The target is the DNA-binding response regulator MtrA from Alcaligenaceae.

Target sequence: MPNLPHFEISPLFAMSSPDSPYITTKVAAEMIGVSVRTIQLWVEAGVLQAWKTEGGHRRVIRASVEEMLRKRAEAGGQALPNTEGGPMRVVVVEDDVHLQTMYELALTSLPFPLEMKMAGDGFTGLVRIGEFRPHVIIADLNLPGLDGFRMIRALREAPESQTAELYVISALTQADIDDRGGLPPDVTVLAKPVPMSKLEALMTRAHDRLRGHGTASFPPR

Starting minibinder: SLLRQRKIATEALIKLLAELPKGKKSPETILINAAMLTVYIPELIEDYIDVKNGGKGPETRRRRAQ

The predicted pose of the binder on its target:
Amino acid sequence: MPNLPHFEISPLFAMSSPDSPYITTKVAAEMIGVSVRTIQLWVEAGVLQAWKTEGGHRRVIRASVEEMLRKRAEAGGQALPNTEGGPMRVVVVEDDVHLQTMYELALTSLPFPLEMKMAGDGFTGLVRIGEFRPHVIIADLNLPGLDGFRMIRALREAPESQTAELYVISALTQADIDDRGGLPPDVTVLAKPVPMSKLEALMTRAHDRLRGHGTASFPPR
Amino acid sequence: SLLRQRKIATEALIKLLAELPKGKKSPETILINAAMLTVYIPELIEDYIDVKNGGKGPETRRRRAQ
Repeated sequence: MPNLPHFEISPLFAMSSPDSPYITTKVAAEMIGVSVRTIQLWVEAGVLQAWKTEGGHRRVIRASVEEMLRKRAEAGGQALPNTEGGPMRVVVVEDDVHLQTMYELALTSLPFPLEMKMAGDGFTGLVRIGEFRPHVIIADLNLPGLDGFRMIRALREAPESQTAELYVISALTQADIDDRGGLPPDVTVLAKPVPMSKLEALMTRAHDRLRGHGTASFPPR
Repeated sequence: SLLRQRKIATEALIKLLAELPKGKKSPETILINAAMLTVYIPELIEDYIDVKNGGKGPETRRRRAQ
């Protein structure tokens, strides 16, 4: 047997080992079941931990990938986004716990099945969205950690999350948004404060679209 | 119940406004977020009154908003 135990004191330099704590973006993509481009976006957004080599190549920390996979397994094999008969899935990204309470009251009172996850910052938001695969995302722009603009741009660039309807509810004026580089044109922006009847109407229309209801085009009054 | 929801929303508003002197968030952020609750609470009151008058409460409001 080779005497590999003599090298046990240098875990940070075990890069070529199959058990290396560091993996390429290609290996991470294969482990998670997404594109290499998605891994790169998740590293840039801080969803996965990584570092750059001197050559500019990214090395992803294996433990961060394994933690994401554990969280996905703990979600109980939740139905994929194409399940039409299941509850509408919503992720709300809002750091104010009092507004989180308001969203919970408003959304859980709707007269159709709905599942909701809360995230209090942009990093948690990206993780929840990737794990839960929501049909609808409601997001604030003013978030701790990864700001809402960076979160939304990361979501737009990830193919697996592009089908979710994205609603931004923000205190920022349109001029403020423009000064920060704007948002993708297919993102719906609502100025705070939003009446809960308006939010409920938007969720009802999203639910109708999810169920394939072609006649739900009547505008709200 | 609608009365419980109103109480919870009102308590959330009071707690949010109580953050103003603590300085952890800007007063502008606190007040804008409080405005969401100040719009929501009247809608809950409207629902309650509608139910007392024989209506469907939230269902009536949602149908009107469609």

All structures and binding changes described here were predicted by computation, not observed in experiments.

## Trial 1: Ala35Ile

In the binder's second helix, Ala35 rested against the target's Pro193. Replacing it with isoleucine was predicted to weaken binding greatly, and the starting design was kept. The variant could not be placed reliably on the target. A methyl group may have been about all that fitted here, so that a larger, branched side chain pushed the helix away.

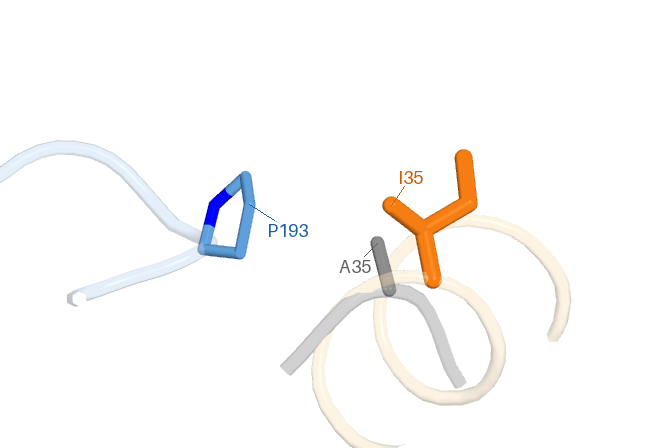
Ala35Ile beside target Pro193, with the old side chain in gray, the new one in orange and the target in blue. In every panel, a dashed line is a polar contact in that particular model; a bond that most other predictions lack is treated as absent in the text.

## Trial 2: Arg61Tyr

Arg61, in the binder's third helix, touched target Ser197 and formed a salt bridge with target Glu200. Tyrosine in its place was expected to hurt badly and was not adopted. No dependable complex emerged. Tyrosine is neutral and much less flexible than arginine, so losing the charge pair was a plausible cause.

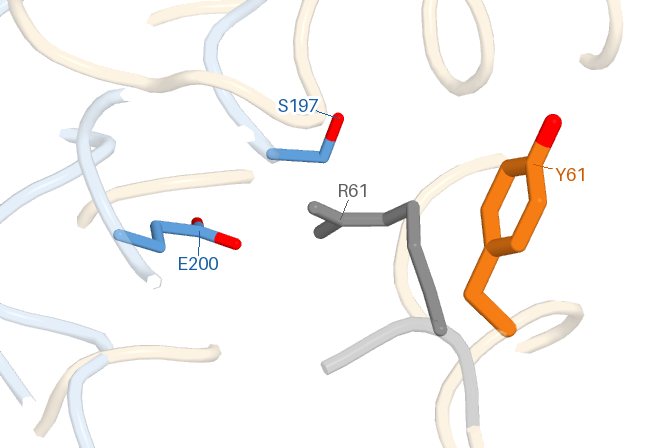
Arg61Tyr, laid onto the earlier design's pose, with target Ser197 and Glu200.

## Trial 3: Lys25Asn

From a binder loop, Lys25 formed salt bridges with the target's Asp95 and Asp96. The replacement with asparagine was predicted to weaken binding sharply, so lysine stayed. The variant's position on the target was uncertain. Neighboring aspartates make a negative patch, which a long, positive side chain probably served far better than a short, neutral amide.

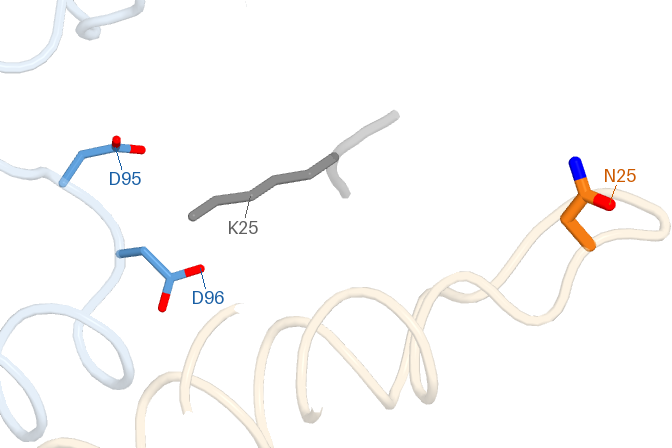
Lys25Asn, superimposed on the earlier design's pose, with target Asp95 and Asp96.

## Trial 4: Gln5Ser/Met36Ala

Gln5, in the binder's first helix, only grazed target Leu105, whereas Met36 in the second helix nestled among target Leu99, Met102, Lys192, Pro193 and Val194. Shortening both was expected to hurt severely, and neither replacement was kept. There was no trustworthy bound structure to inspect. Alanine would leave a largely hydrophobic pocket unfilled, which made Met36Ala the likelier cause, although neither change was tried alone.

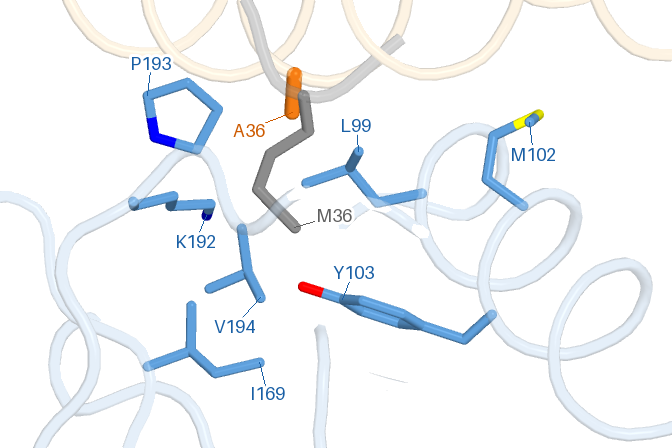
Met36Ala among target Leu99, Met102, Tyr103, Ile169, Lys192, Pro193 and Val194.

## Trial 5: Leu37Val

The next residue along the binder's second helix, Leu37, lay against target Leu99 and Met102. With valine there, binding was predicted to weaken greatly, leaving the starting design as the best so far. No clear binding arrangement was found. Valine is also hydrophobic, but it is shorter and less favorable in a helix, and either property could have mattered.

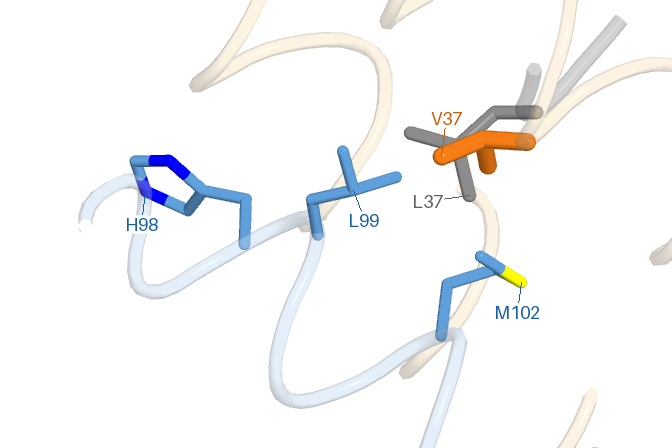
Leu37Val next to target His98, Leu99 and Met102.

## Trial 6: Glu43Met

Glu43, further along the binder's second helix, hydrogen-bonded to the backbone of target Met196 and Ser197. It also touched Ser197 and bonded to its side chain. Methionine was predicted to strengthen binding, and this variant became the best design so far.

The new side chain leaned on target Met196. Elsewhere, binder Arg4 and Ile8 gained contact with target Ala45, while binder Arg61 lost touch with target Ser197. A carboxylate must shed water to form hydrogen bonds at an interface, so nonpolar packing may have been the better bargain.

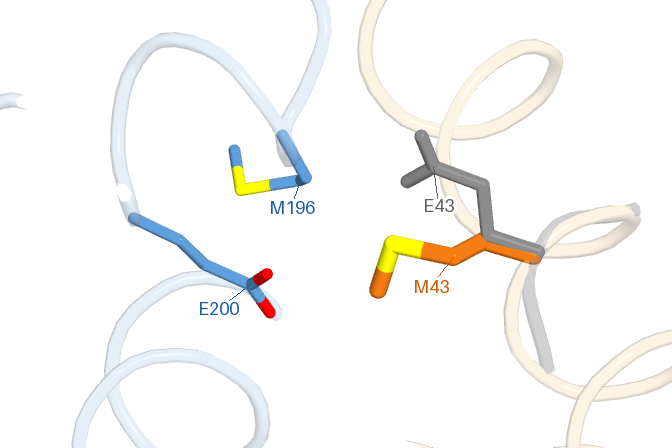
Glu43Met near target Met196 and Glu200, with the old binder laid onto the new pose.

## Trial 7: Thr60Ser

Thr60, in the binder's third helix, had no lasting contact with the target. Serine was predicted to leave binding about the same as in the Glu43Met design, and it was not carried forward. It made no steady contact either, so the lost methyl group probably mattered little.

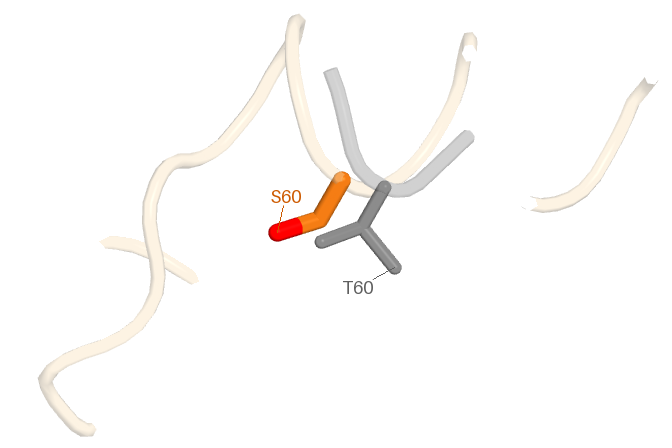
Thr60Ser, with no target residue close enough to be drawn.

## Trial 8: Asn33Lys

In the best design so far, Asn33 of the second helix touched target Leu99 and hydrogen-bonded to target Lys192. Replacing it with lysine was expected to hurt a great deal, and asparagine was retained. The variant had no reliable placement. A lysine side chain cannot accept that hydrogen bond, and its positive charge may have been repelled by the target's lysine.

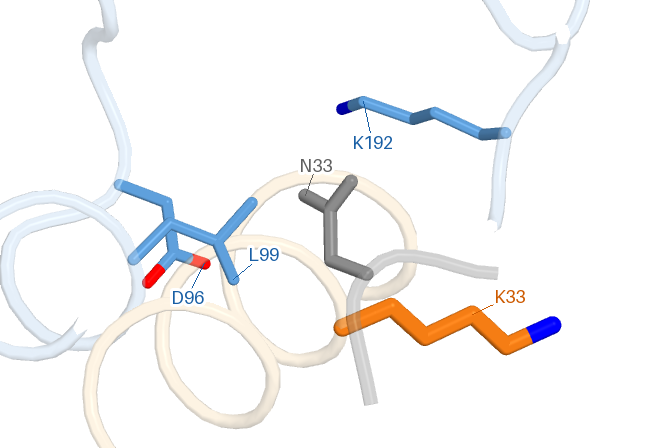
Asn33Lys, laid onto the earlier design's pose, with target Asp96, Leu99 and Lys192.

## Trial 9: Tyr40Phe

The ring of Tyr40, on the binder's second helix, sat among target Met102, Leu105, Ala106 and Met196, and its hydroxyl bonded to the backbone of Ala106. Phenylalanine was predicted to weaken binding substantially and was set aside. The modelled complex was too uncertain to show new contacts. Because phenylalanine lacks only the hydroxyl, the result suggested that the hydrogen bond helped anchor the ring.

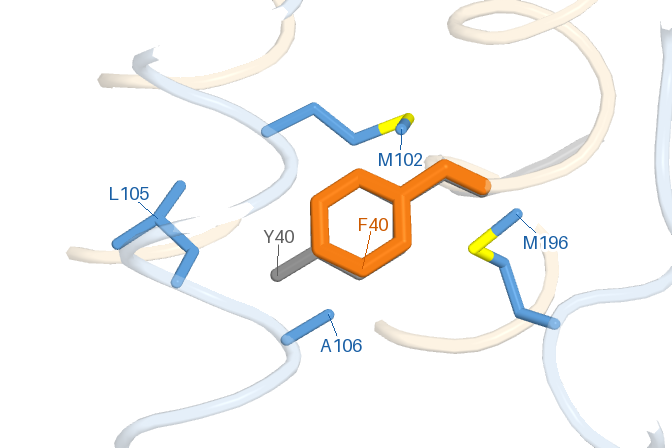
Tyr40Phe among target Met102, Leu105, Ala106 and Met196.

## Trial 10: Arg62Leu

Arg62, in the binder's third helix, bonded to the backbone of target Ser109, lay along target Leu110 and Pro111, and formed a salt bridge with target Glu200. The change to leucine was expected to hurt, so arginine remained.

Leucine still touched target Leu110, Pro111 and Glu200, but made neither polar interaction. Binder Gln5 gained packing with target Leu105 and a hydrogen bond to target Ser109, while binder Arg4 and Ile8 left target Ala45. Leucine apparently could stand in for arginine's hydrocarbon stem but not for its charged tip.

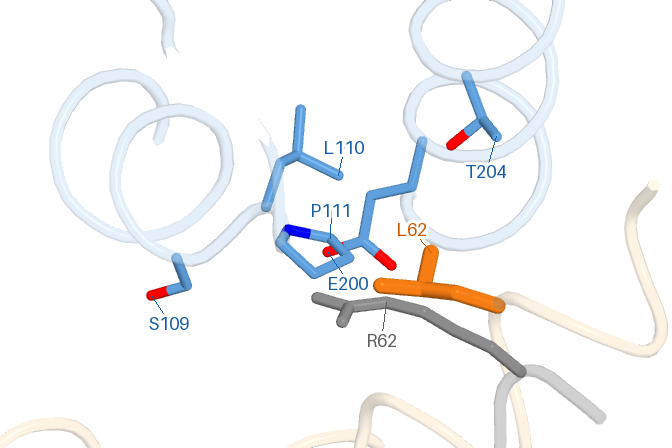
Arg62Leu with target Ser109, Leu110, Pro111, Glu200 and Thr204.

## Trial 11: Lys15Arg/Val39Arg

Lys15, in the binder's first helix, rested on target His98, and Val39 in the second helix met target Pro193 and Pro195. Arginine at both positions was predicted to weaken binding greatly, and the pair was dropped.

Binder Arg15 hardly reached target His98. Binder Arg39 touched target Pro193 and bonded to its backbone, but no longer met Pro195. Binder Gln5 and Leu37 gained contact with target Leu105 and His98, respectively, and the contacts with target Ala45 disappeared. A charged group may have suited the nonpolar proline rings poorly, though the effects of the two replacements could not be separated.

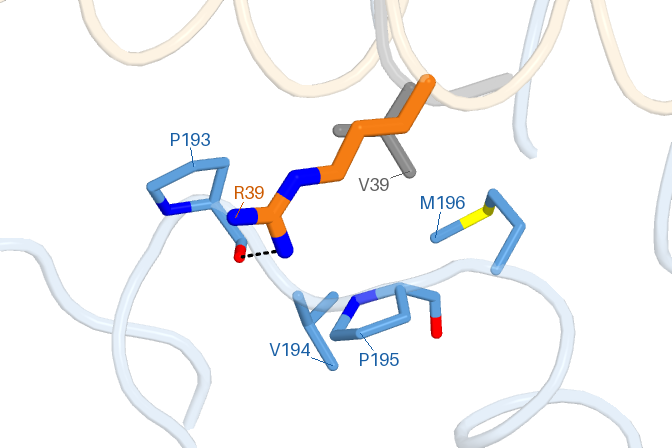
Val39Arg beside target Pro193, Val194, Pro195 and Met196.

## Trial 12: Pro42Ile

Pro42 lay within the binder's second helix and made no persistent target contact. Isoleucine was expected to help, and it joined Glu43Met in the best design so far.

The new residue also stayed off the target, but contacts shifted elsewhere. Binder Ile32 reached target Pro193, binder Met36 reached target Tyr103, and binder Leu37 reached target His98. Meanwhile, binder Lys15 lost target His98, and binder Arg4 and Ile8 lost target Ala45. Proline interrupts a helix's backbone hydrogen bonds, so removing it may have let this helix settle more snugly against the target.

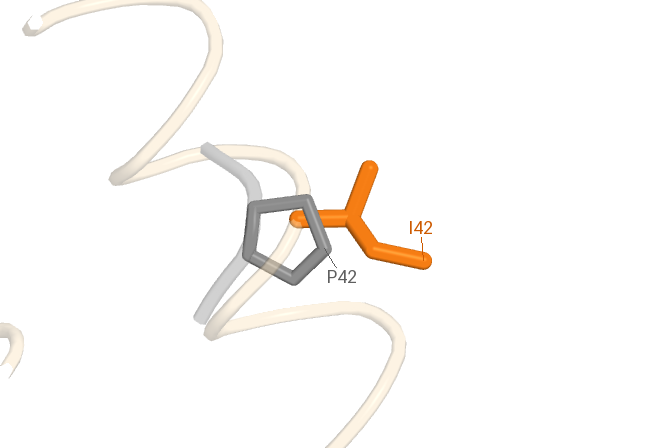
Pro42Ile, with no target residue near enough to be shown.

## Trial 13: Arg6Ile/Val39Ile

Arg6, in the binder's first helix, had no stable target contact, and binder Val39 by now touched only target Pro195. Together, the two isoleucines were predicted to strengthen binding, and both entered the best design so far.

Binder Ile6 made no steady contact, while Ile39 spanned target Pro193 and Pro195. Binder Lys15 returned to target His98, and hydrogen bonds formed from binder Tyr40 to the backbone of target Ala106 and from binder Arg62 to target Ser109. A slightly larger nonpolar side chain plausibly covered the prolines better than valine or arginine had, but a contribution from Arg6Ile could not be excluded.

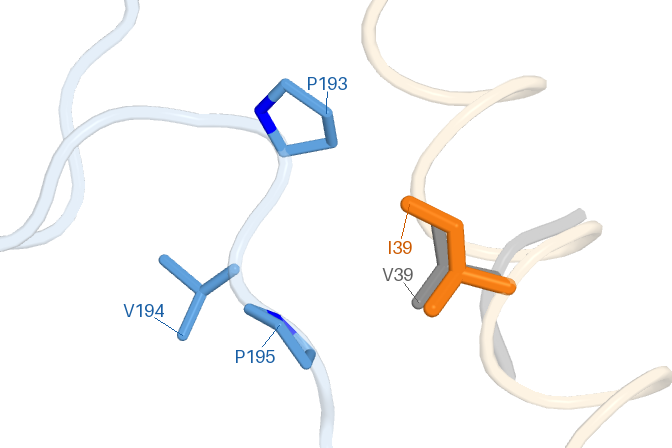
Val39Ile beside target Pro193, Val194 and Pro195.

## Trial 14: Tyr40Val

Binder Tyr40 still lay among target Met102, Leu105, Ala106 and Met196, bonded to the Ala106 backbone. Valine was expected to hurt severely, and tyrosine was kept. No convincing bound arrangement resulted. Valine lacks both ring and hydroxyl, and since phenylalanine had also fared poorly, the site seemed to need tyrosine's hydrogen bond along with hydrophobic bulk.

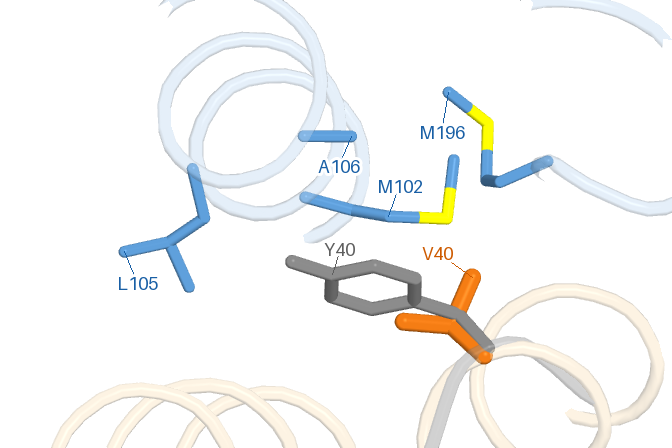
Tyr40Val, superimposed on the earlier design's pose, with target Met102, Leu105, Ala106 and Met196.

## Trial 15: Ile32Glu

Early in the binder's second helix, Ile32 touched target Ala171, Lys192 and Pro193. Glutamate was predicted to make little difference to binding and was not adopted. It kept only the contact with Ala171, and binder Met36 lost touch with target Tyr103, Ile169 and Val194. The contacts did not explain why these losses cost so little.

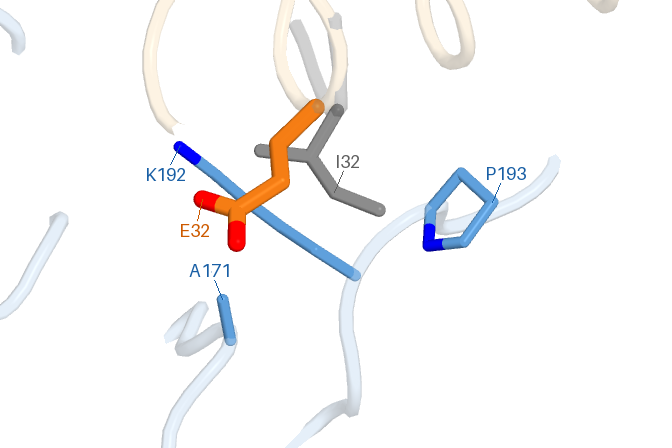
Ile32Glu with target Ala171, Lys192 and Pro193.

## The final design

The best design overall came from trial 13 and carried Arg6Ile/Val39Ile/Pro42Ile/Glu43Met. It was predicted to bind far better than the starting design, and its interface was modelled with confidence.

Final sequence: SLLRQIKIATEALIKLLAELPKGKKSPETILINAAMLTIYIIMLIEDYIDVKNGGKGPETRRRRAQ

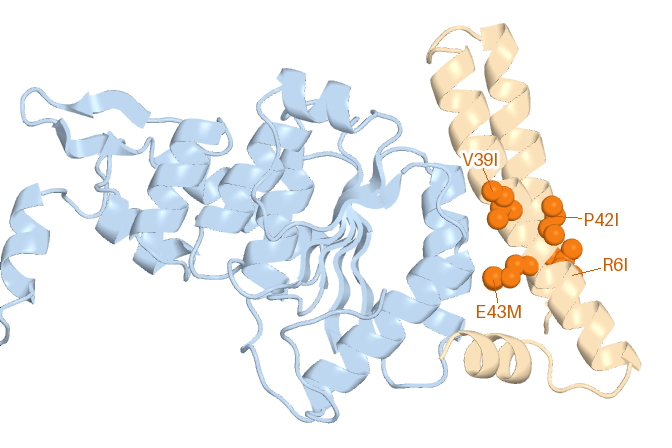
The whole final complex, with the target in pale blue, the binder in pale orange and the side chains that differ from the start as orange spheres.

## What this target wants from a binder

The predictions favored a largely hydrophobic face on the binder's second helix. Met36 and Leu37 covered the area around target Leu99 and Met102, a small Ala35 fitted against target Pro193, and Tyr40 combined packing with a bond to the target's backbone. Methionine was preferred to glutamate at binder position 43, and isoleucine to proline at 42. Isoleucine at 39, over the target's prolines, was favored in combination with Arg6Ile.

Around this core, the predictions favored complementary polar groups: binder Lys25 opposite target Asp95 and Asp96, binder Asn33 beside target Lys192, and binder Arg61 and Arg62 at target Glu200. They argued against removing those positive charges from the binder, placing lysine at 33, adding bulk at 35, shortening Leu37 or giving up the hydroxyl of Tyr40. Alanine at 36 and arginine at 39 also looked unfavorable, though each was tried only alongside another replacement.